Researcher: The target is a response regulator from Pontibacter.

Target sequence: MKKKILLIDDDSTYIYILKQLLKKHDEVGEIVTAESGSEALGILKSDFEMCQMPVVIISDIEMPVMNGILFLRELESLKLVDHRITKIVLNSNNSRYDDMDWSVESPDIVYFQKPLNFKKILLILSDQH

Starting minibinder: RNIAALMRMLEAFLKEDPDDPGIFSPEERPLVKELIDALKRLQSQDDPDEEDEEELFDLFVEFIMVLKRKYPPKVVLKIVDAFFN

A model of the two together, with the target as the first chain:
């Protein structure tokens, strides 16, 4: 089964780049995009009801209105994510996040500095059951 | 594929002129040169190595991150689209 991926970032150029890089991988199926945490939550609530949750969520941290940290906390509060199924990746160009312990916010959080490259994408797509 | 056109554009960007400092800083020029070299390696191959293709894409992404600081998004997206399609 091909992997469904949700990309959350308000930088449309970066989203386009990410889509192109991801499409180079045969295991990638549907790629859904959102420009904000609020839009992403709407998508995920619908996907949860339809049992079509993404297996990977890649989210920016610094976004207007609902940043990536608030987005994560809301996901956990609503119990929308099963971490056995869905891997959450945070992606930022702000170095203040480089040394944070993301496991405090949620189990199985992966963080990478922007931009993502082929090695980072392979790590993101790896199925470690 | 648009490899030859992209290389000509990049080489034009690197053209040194004592009276014109160009659009790339001395710190940025090695990245542009690396991208050109990677394109030349792929252009010389009948059946490109996967690692060379991956290196090219990674270099291109870094290059686009530099271009985003210099040009409006419409220009940058056009270059990205031409590279991937």
């Amino acid at each position: 089964m091909k992997k469904k991926i949700l990309l959350i970032d308000d930088d449309s150029t970066y989203i386009y780049i990410l889509k192109q890089l991801l499409k180079k991988h045969d295991e990638v199926g549907e790629i859904v995009t959102a420009e904000s945490g609020s839009e992403a939550l709407g998508i995920l609530k619908s996907d949860f009801e339809m049992c079509q949750m993404p297996v990977v969520i890649i989210s920016d941290i610094e976004m207007p209105v609902m940043n990536g940290i608030l987005f994560l906390r809301e996901l956990e509060s609503l119990k929308l994510v099963d971490h056995r199924i869905t891997k959450i990746v945070l992606n930022s160009n702000n170095s203040r996040y480089d040394d944070m312990d993301w496991s405090v916010e949620s189990p199985d959080i992966v963080y990478f500095q922007k931009p993502l490259n082929f090695k980072k994408i392979l790590l993101i797509l790896s199925d470690q059951h | 594929r648009n490899i030859a056109a992209l290389m000509r554009m990049l080489e034009a960007f690197l053209k040194e002129d004592p009276d014109d400092p160009g659009i790339f800083s001395p710190e940025e020029r090695p990245l542009v040169k690396e991208l050109i070299d990677a394109l030349k390696r792929l252009q010389s191959q009948d059946d490109p190595d996967e690692e060379d293709e991956e290196e090219l894409f990674d270099l291109f992404v870094e290059f686009i991150m530099v271009l985003k600081r210099k040009y409006p998004p419409k220009v940058v997206l056009k270059i990205v689209d031409a590279f991937f399609n």

Modeller: All structures and binding effects here are model predictions, and experiments might show something different.

Researcher: The first mutant is F63A/L77E/V80T. In binder helix 4, L77 touches target T13 and Y16, and V80 touches Y16 and I17. F63, in helix 3, has no steady contact.

Modeller: Predicted affinity is higher, and all three replacements are kept. E77 retains only Y16, T80 adds target Q20, and A63 stays off the interface. Binder N85 loses its hydrogen bond to Y16. Polar side chains may suit this partly polar patch, though no replacement is tested alone.

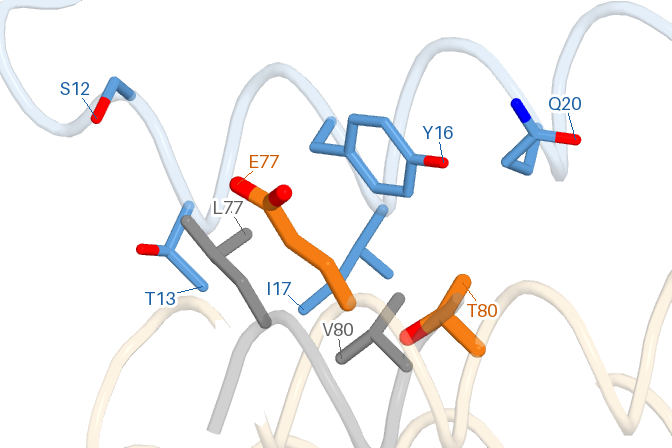
V80T and L77E near target T13, Y16, I17 and Q20, with old side chains gray, new ones orange and target residues blue. Here and below, any dashes link polar atoms that lie close in one sampled model; the text follows the consensus of the predictions, so the two can differ.

Researcher: What about N2D/F57Y/I64G? In helix 3, F57 now lies against target K24 and F118, and I64 against I17. Loop residue N2 has no target partner.

Modeller: This is more likely to bind, by the model, and becomes the best design so far. Y57 keeps both contacts and adds target L21, G64 only grazes I17, and D2 makes no contact. Removing bulk at 64 may let the helix settle differently, or the tyrosine may simply fit better.

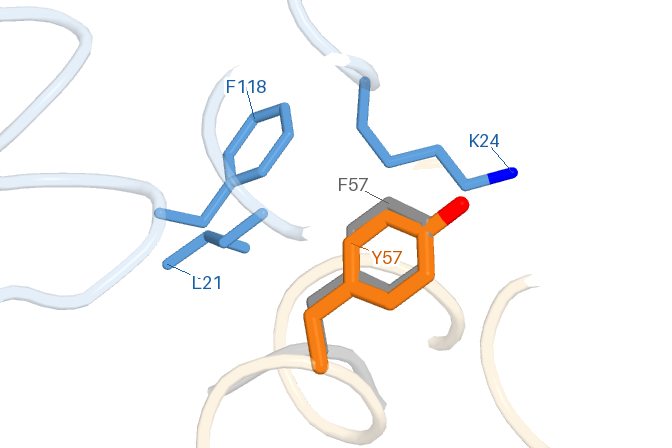
F57Y beside target L21, K24 and F118.

Researcher: And G64S/V76A/E77A? G64 grazes target I17, while helix 4 residues V76 and E77 meet T13 and Y16 respectively.

Modeller: The combination is predicted to be severely damaging and is dropped. The binder cannot be placed reliably. Shortening two side chains might leave helix 4 with too little support on the target.

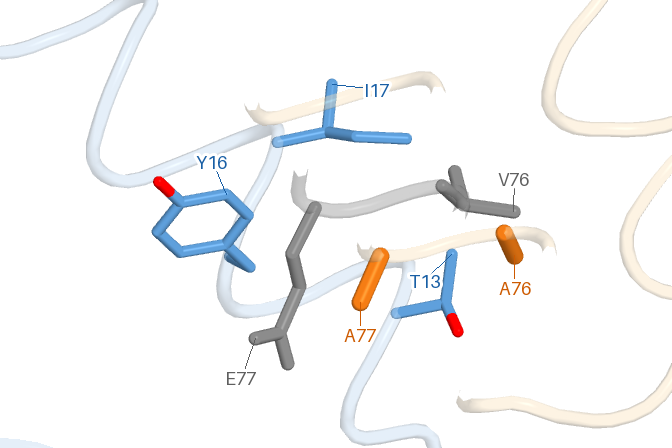
V76A and E77A with target T13, Y16 and I17.

Researcher: How does I3F/E62A fare? Loop residue I3 is off the interface, and E62 in helix 3 touches target P115.

Modeller: Predicted affinity rises, so both carry forward. Neither new residue touches the target steadily, leaving the gain unexplained by contacts.

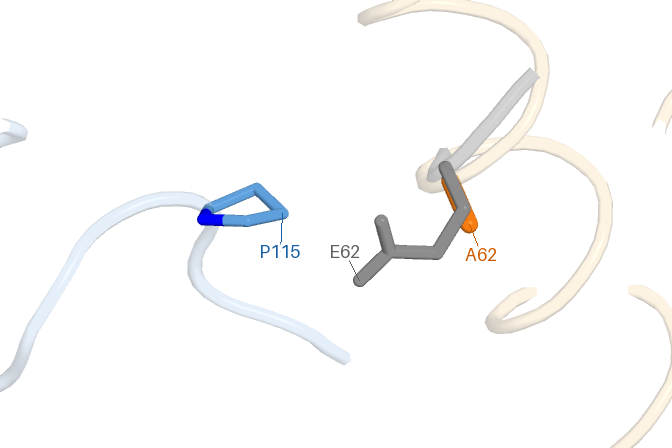
E62A near target P115.

Researcher: Take V61W/D81W/F84L. V61 in helix 3 touches target P115. In helix 4, D81 hydrogen-bonds to target Y16, while F84 covers Q20, L21 and K24 and bonds to K24 through its backbone.

Modeller: Predicted affinity is far lower, and none is kept. W61 reaches target Y14, I17, L18, L21 and P115 and bonds to the L116 backbone, but the binder shifts. W81 only brushes Y16, L84 retains just Q20, and binder D58 loses its hold on target N117 and F118. The added contacts apparently cannot make up for those lost.

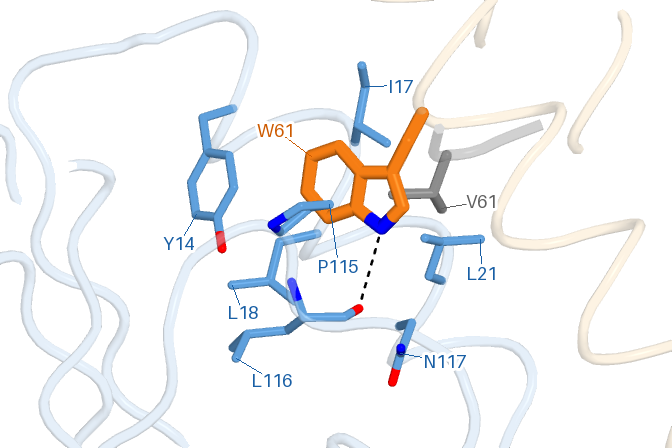
V61W among target Y14, I17, L18, L21, P115 and L116.

Researcher: What happens with E54D/K68E/N85Q? In helix 3, E54 touches target F118, and K68 touches T13 and forms a salt bridge with D11. Terminal N85 brushes target Q20.

Modeller: By the model, it is much less likely to bind, so it is set aside. D54 retains F118 and Q85 has no steady partner. E68 still meets T13 but puts a negative charge beside D11, probably turning attraction into repulsion. Binder D58 also stops resting against F118, and F84 loses its bond to K24.

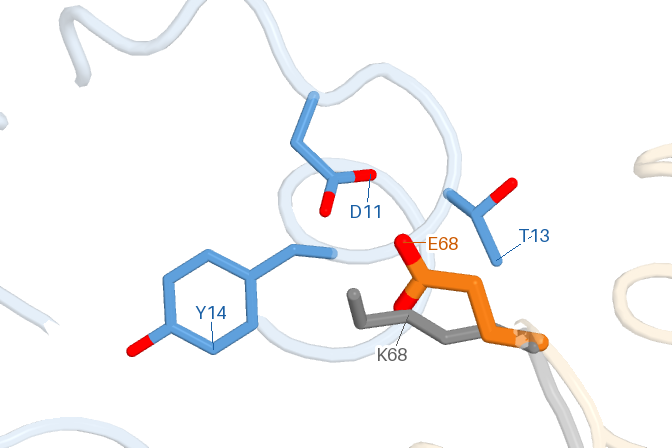
K68E beside target D11, T13 and Y14.

Researcher: Consider D58E/K68F/N85D. D58 in helix 3 touches target N117 and F118 and hydrogen-bonds to the F118 backbone. K68 pairs with target D11, and N85 brushes Q20.

Modeller: Predicted affinity falls steeply, and the best design so far stands. No dependable bound structure emerges. Phenylalanine cannot form the salt bridge, and glutamate may be too long for the backbone bond.

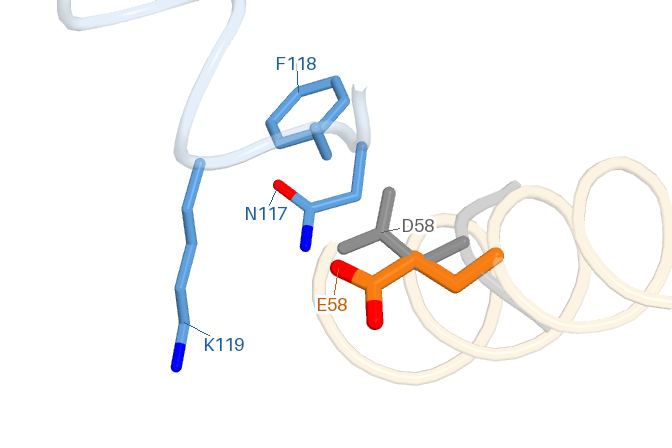
D58E with target N117, F118 and K119.

Researcher: What of L31I, in helix 2, where leucine has no steady target contact?

Modeller: It is predicted to be advantageous and is kept. I31 is also off the interface, and binder R1 now sits near the like-charged target K24. Neither explains the gain, which might come from packing within the binder.

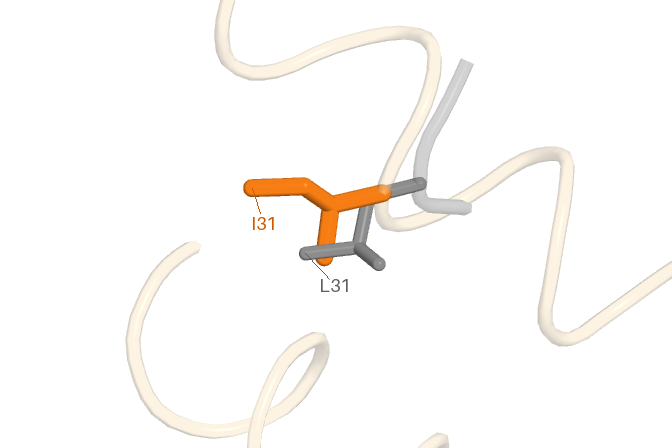
L31I, with no target residue close enough to draw.

Researcher: Then E54M/D81S/F84Y? The old residues meet target F118, Y16, and the patch of Q20, L21 and K24, respectively.

Modeller: The model makes this mutant far less likely to bind, and it is discarded. Its placement is uncertain. Serine may be too short to reach Y16, and the tyrosine hydroxyl may fit poorly near L21.

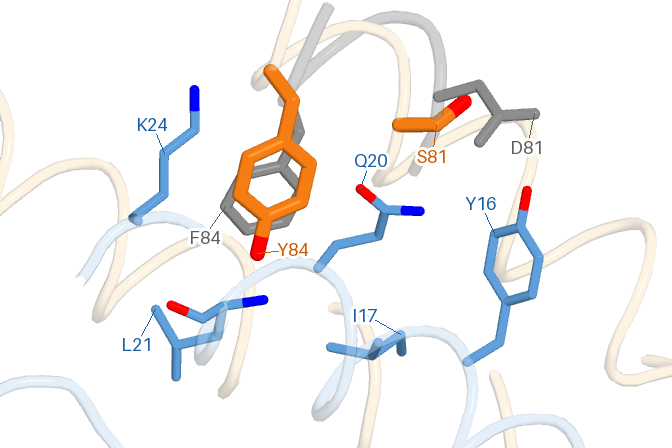
F84Y and D81S laid onto the earlier design's pose, by target Y16, Q20, L21 and K24.

Researcher: Does D46G matter? That loop aspartate has no steady target partner.

Modeller: It is predicted to be tolerated, with about the same affinity, and is not adopted. Glycine makes no lasting contact either.

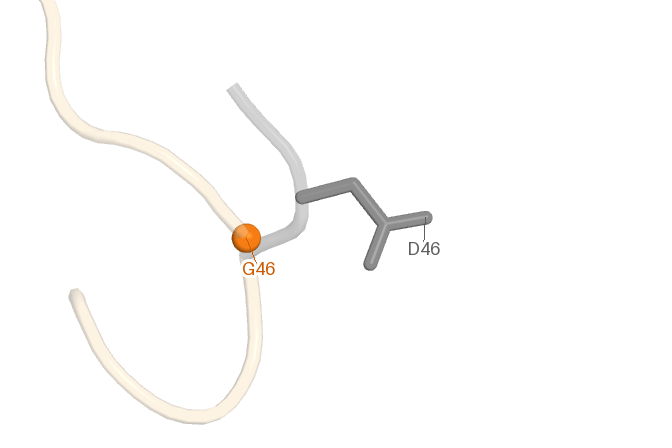
D46G, with no target residue within drawing range.

Researcher: How about K68R/E77Q/F84L? K68 meets target D11 and T13, E77 meets Y16, and F84 spans Q20, L21 and K24.

Modeller: Predicted affinity is much lower, so the old residues stay. R68 preserves the salt bridge and Q77 still touches Y16. L84 holds Q20 and K24 but loses L21, as in the earlier mutant containing F84L. Binder Y57 also loses K24, and D58 loses N117. Leucine may lack the ring's reach, although the other replacements could contribute.

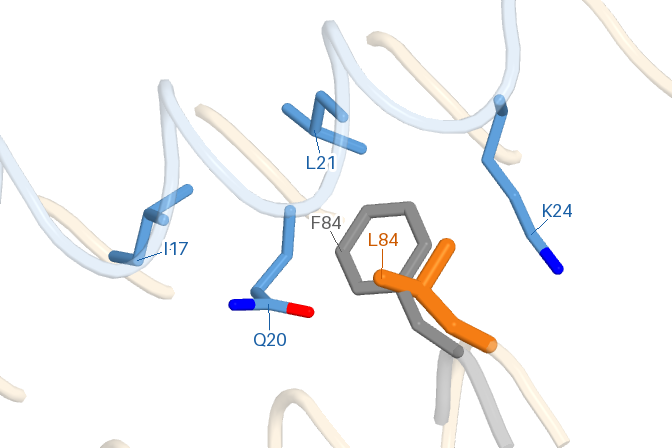
F84L near target I17, Q20, L21 and K24.

Researcher: And V76E/D81S/F84Y? V76 touches target T13, D81 bonds to Y16, and F84 covers Q20, L21 and K24.

Modeller: The predicted damage is large, and none carries forward. There is no trustworthy complex to inspect. Both mutants containing D81S/F84Y behave this way, which casts suspicion on the pair without separating its members.

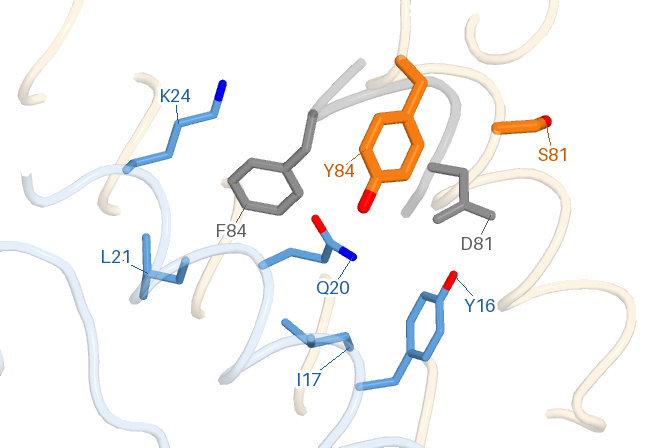
F84Y and D81S superimposed on the earlier design's pose, with target Y16, Q20, L21 and K24.

Researcher: What does V61E/K68L do? V61 rests on target P115, and K68 meets D11 and T13.

Modeller: Binding becomes far less likely, by the model, and both are dropped. The binder's position is unresolved. Plausibly, glutamate is costly to bury in a hydrophobic area, while leucine offers D11 no countercharge.

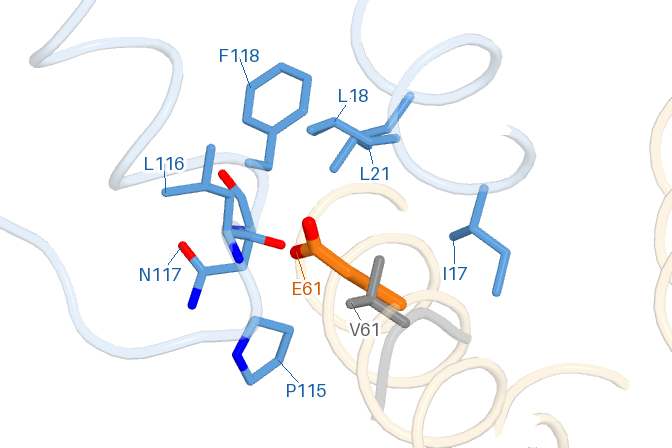
V61E laid onto the earlier design's pose, among target I17, L21, P115 and F118.

Researcher: Consider E54Q/G64A/E77P. E54 touches target F118, G64 grazes I17, and E77 touches Y16.

Modeller: Predicted affinity is lower, leaving the best design so far unchanged. All three contacts persist and binder V76 gains I17, but F84 loses its backbone bond to target K24. Proline may strain helix 4, or alanine may crowd position 64.

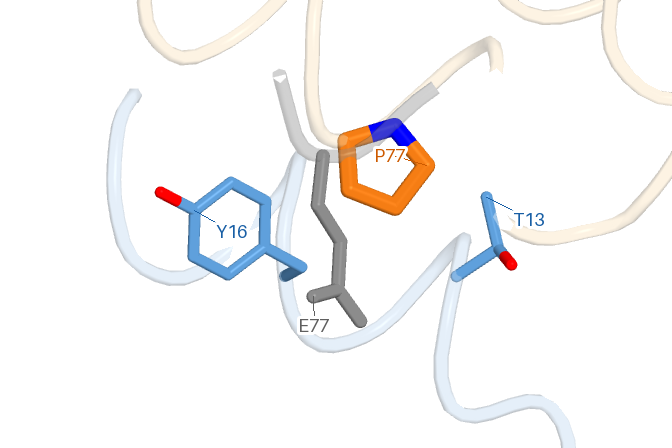
E77P beside target T13 and Y16.

Researcher: What about D58K alone? D58 touches target N117 and hydrogen-bonds to the F118 backbone.

Modeller: This single replacement is predicted to be highly damaging and is not kept. The model finds no convincing arrangement. Aspartate can accept a hydrogen bond from a backbone amide, whereas the longer, positive lysine side chain cannot, so an anchor is probably lost.

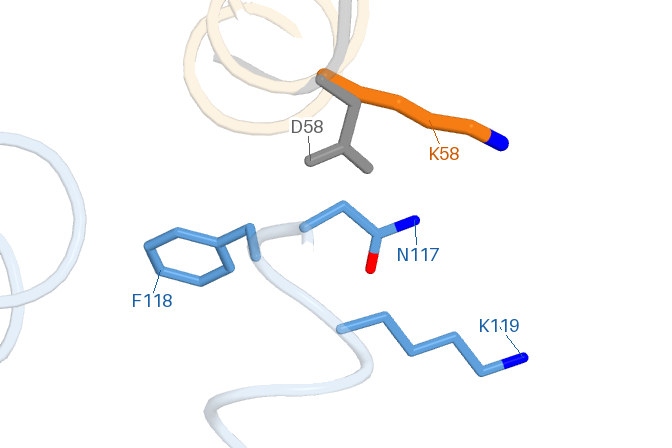
D58K overlaid on the earlier design's pose, near target N117, F118 and K119.

Researcher: And P73S, where the helix 4 proline just skims target T13?

Modeller: Predicted affinity is about the same, and proline stays. Serine skims T13 too, suggesting a peripheral position.

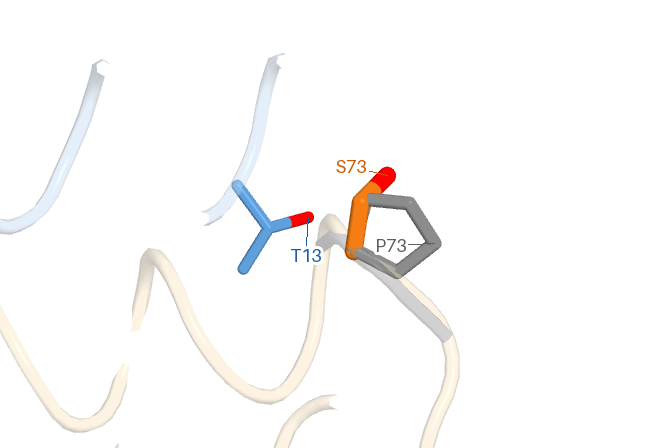
P73S near target T13.

Researcher: How does R1P fare? R1, at the binder's N-terminus, sits near the positive target K24.

Modeller: It is about equally likely to bind, by the model, so R1 remains. Proline has no steady contact and removes the like-charge pairing, which presumably costs little.

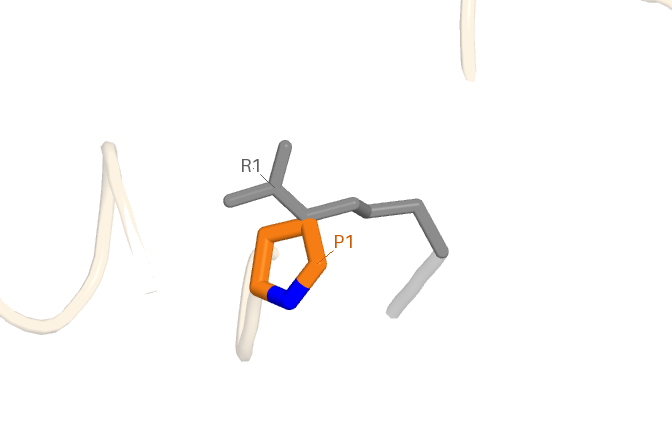
R1P, with the old binder laid onto the new pose and no target residue close enough to draw.

Researcher: What of L10V/K68A/E77F? L10 in helix 1 is off the interface, K68 meets target D11 and T13, and E77 touches Y16.

Modeller: Predicted affinity drops, and these are not adopted. V10 makes no contact, and A68 retains T13 without the salt bridge. F77 touches target S12 and Y16, and binder V61 gains I17. Losing the charge pair may outweigh the added packing, though V10 could also affect the fold.

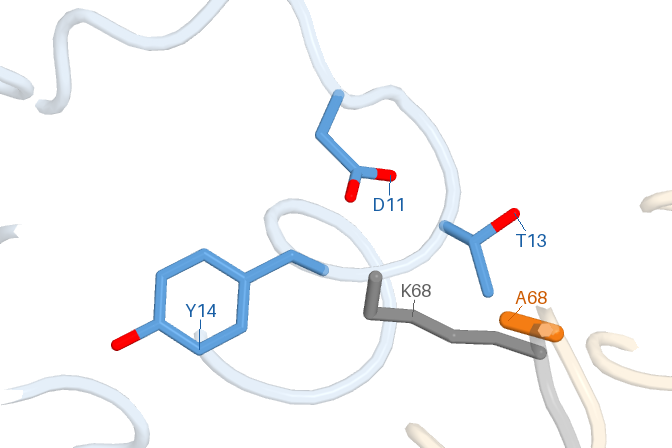
K68A with target D11, T13 and Y14.

Researcher: Which design is best overall?

Modeller: It combines N2D/I3F/L31I/F57Y/E62A/F63A/I64G/L77E/V80T. Its predicted affinity is far higher than the starting design's, and its interface is modelled with confidence.

Final sequence: RDFAALMRMLEAFLKEDPDDPGIFSPEERPIVKELIDALKRLQSQDDPDEEDEEELYDLFVAAGMVLKRKYPPKVVEKITDAFFN

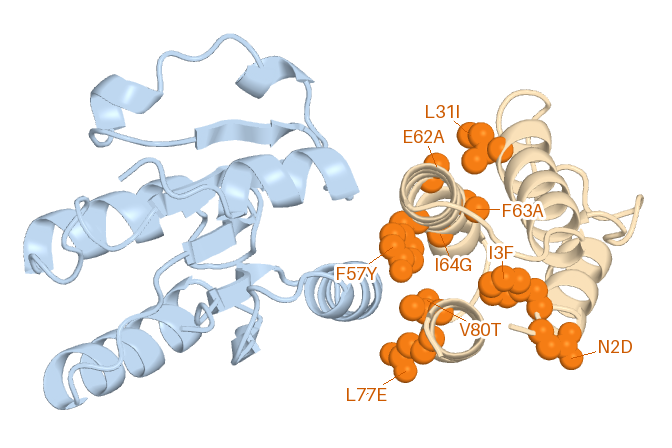
The whole final complex, with the target pale blue, the binder pale orange and side chains that differ from the start as orange spheres.

Researcher: So what does this target want from a binder?

Modeller: The predictions favor an interface on binder helices 3 and 4 that combines hydrophobic packing with well-placed polar groups. The clearest evidence is for aspartate at 58, bonding to the target's F118 backbone. Combined replacements also point to lysine at 68 facing target D11, aspartate at 81 bonding to Y16, and phenylalanine at 84 across Q20, L21 and K24.

Around these, the favored design has aromatic Y57 against target L21, K24 and F118, compact V61 on P115, and M65 on Y14 and P115. Binder E54 meets target F118, and V76, E77 and T80 line the target helix from T13 to Q20. Position 64 is glycine, with a small side chain there appearing only in mutants that fare worse.

The predictions argue against a positive charge at 58 and, less directly, against an acidic or uncharged residue at 68, bulk or charge at 61, and proline at 77. They also discourage assuming that similar side chains are interchangeable: every mutant that alters K68, D81 or F84 has lower predicted affinity, though each carries other replacements too.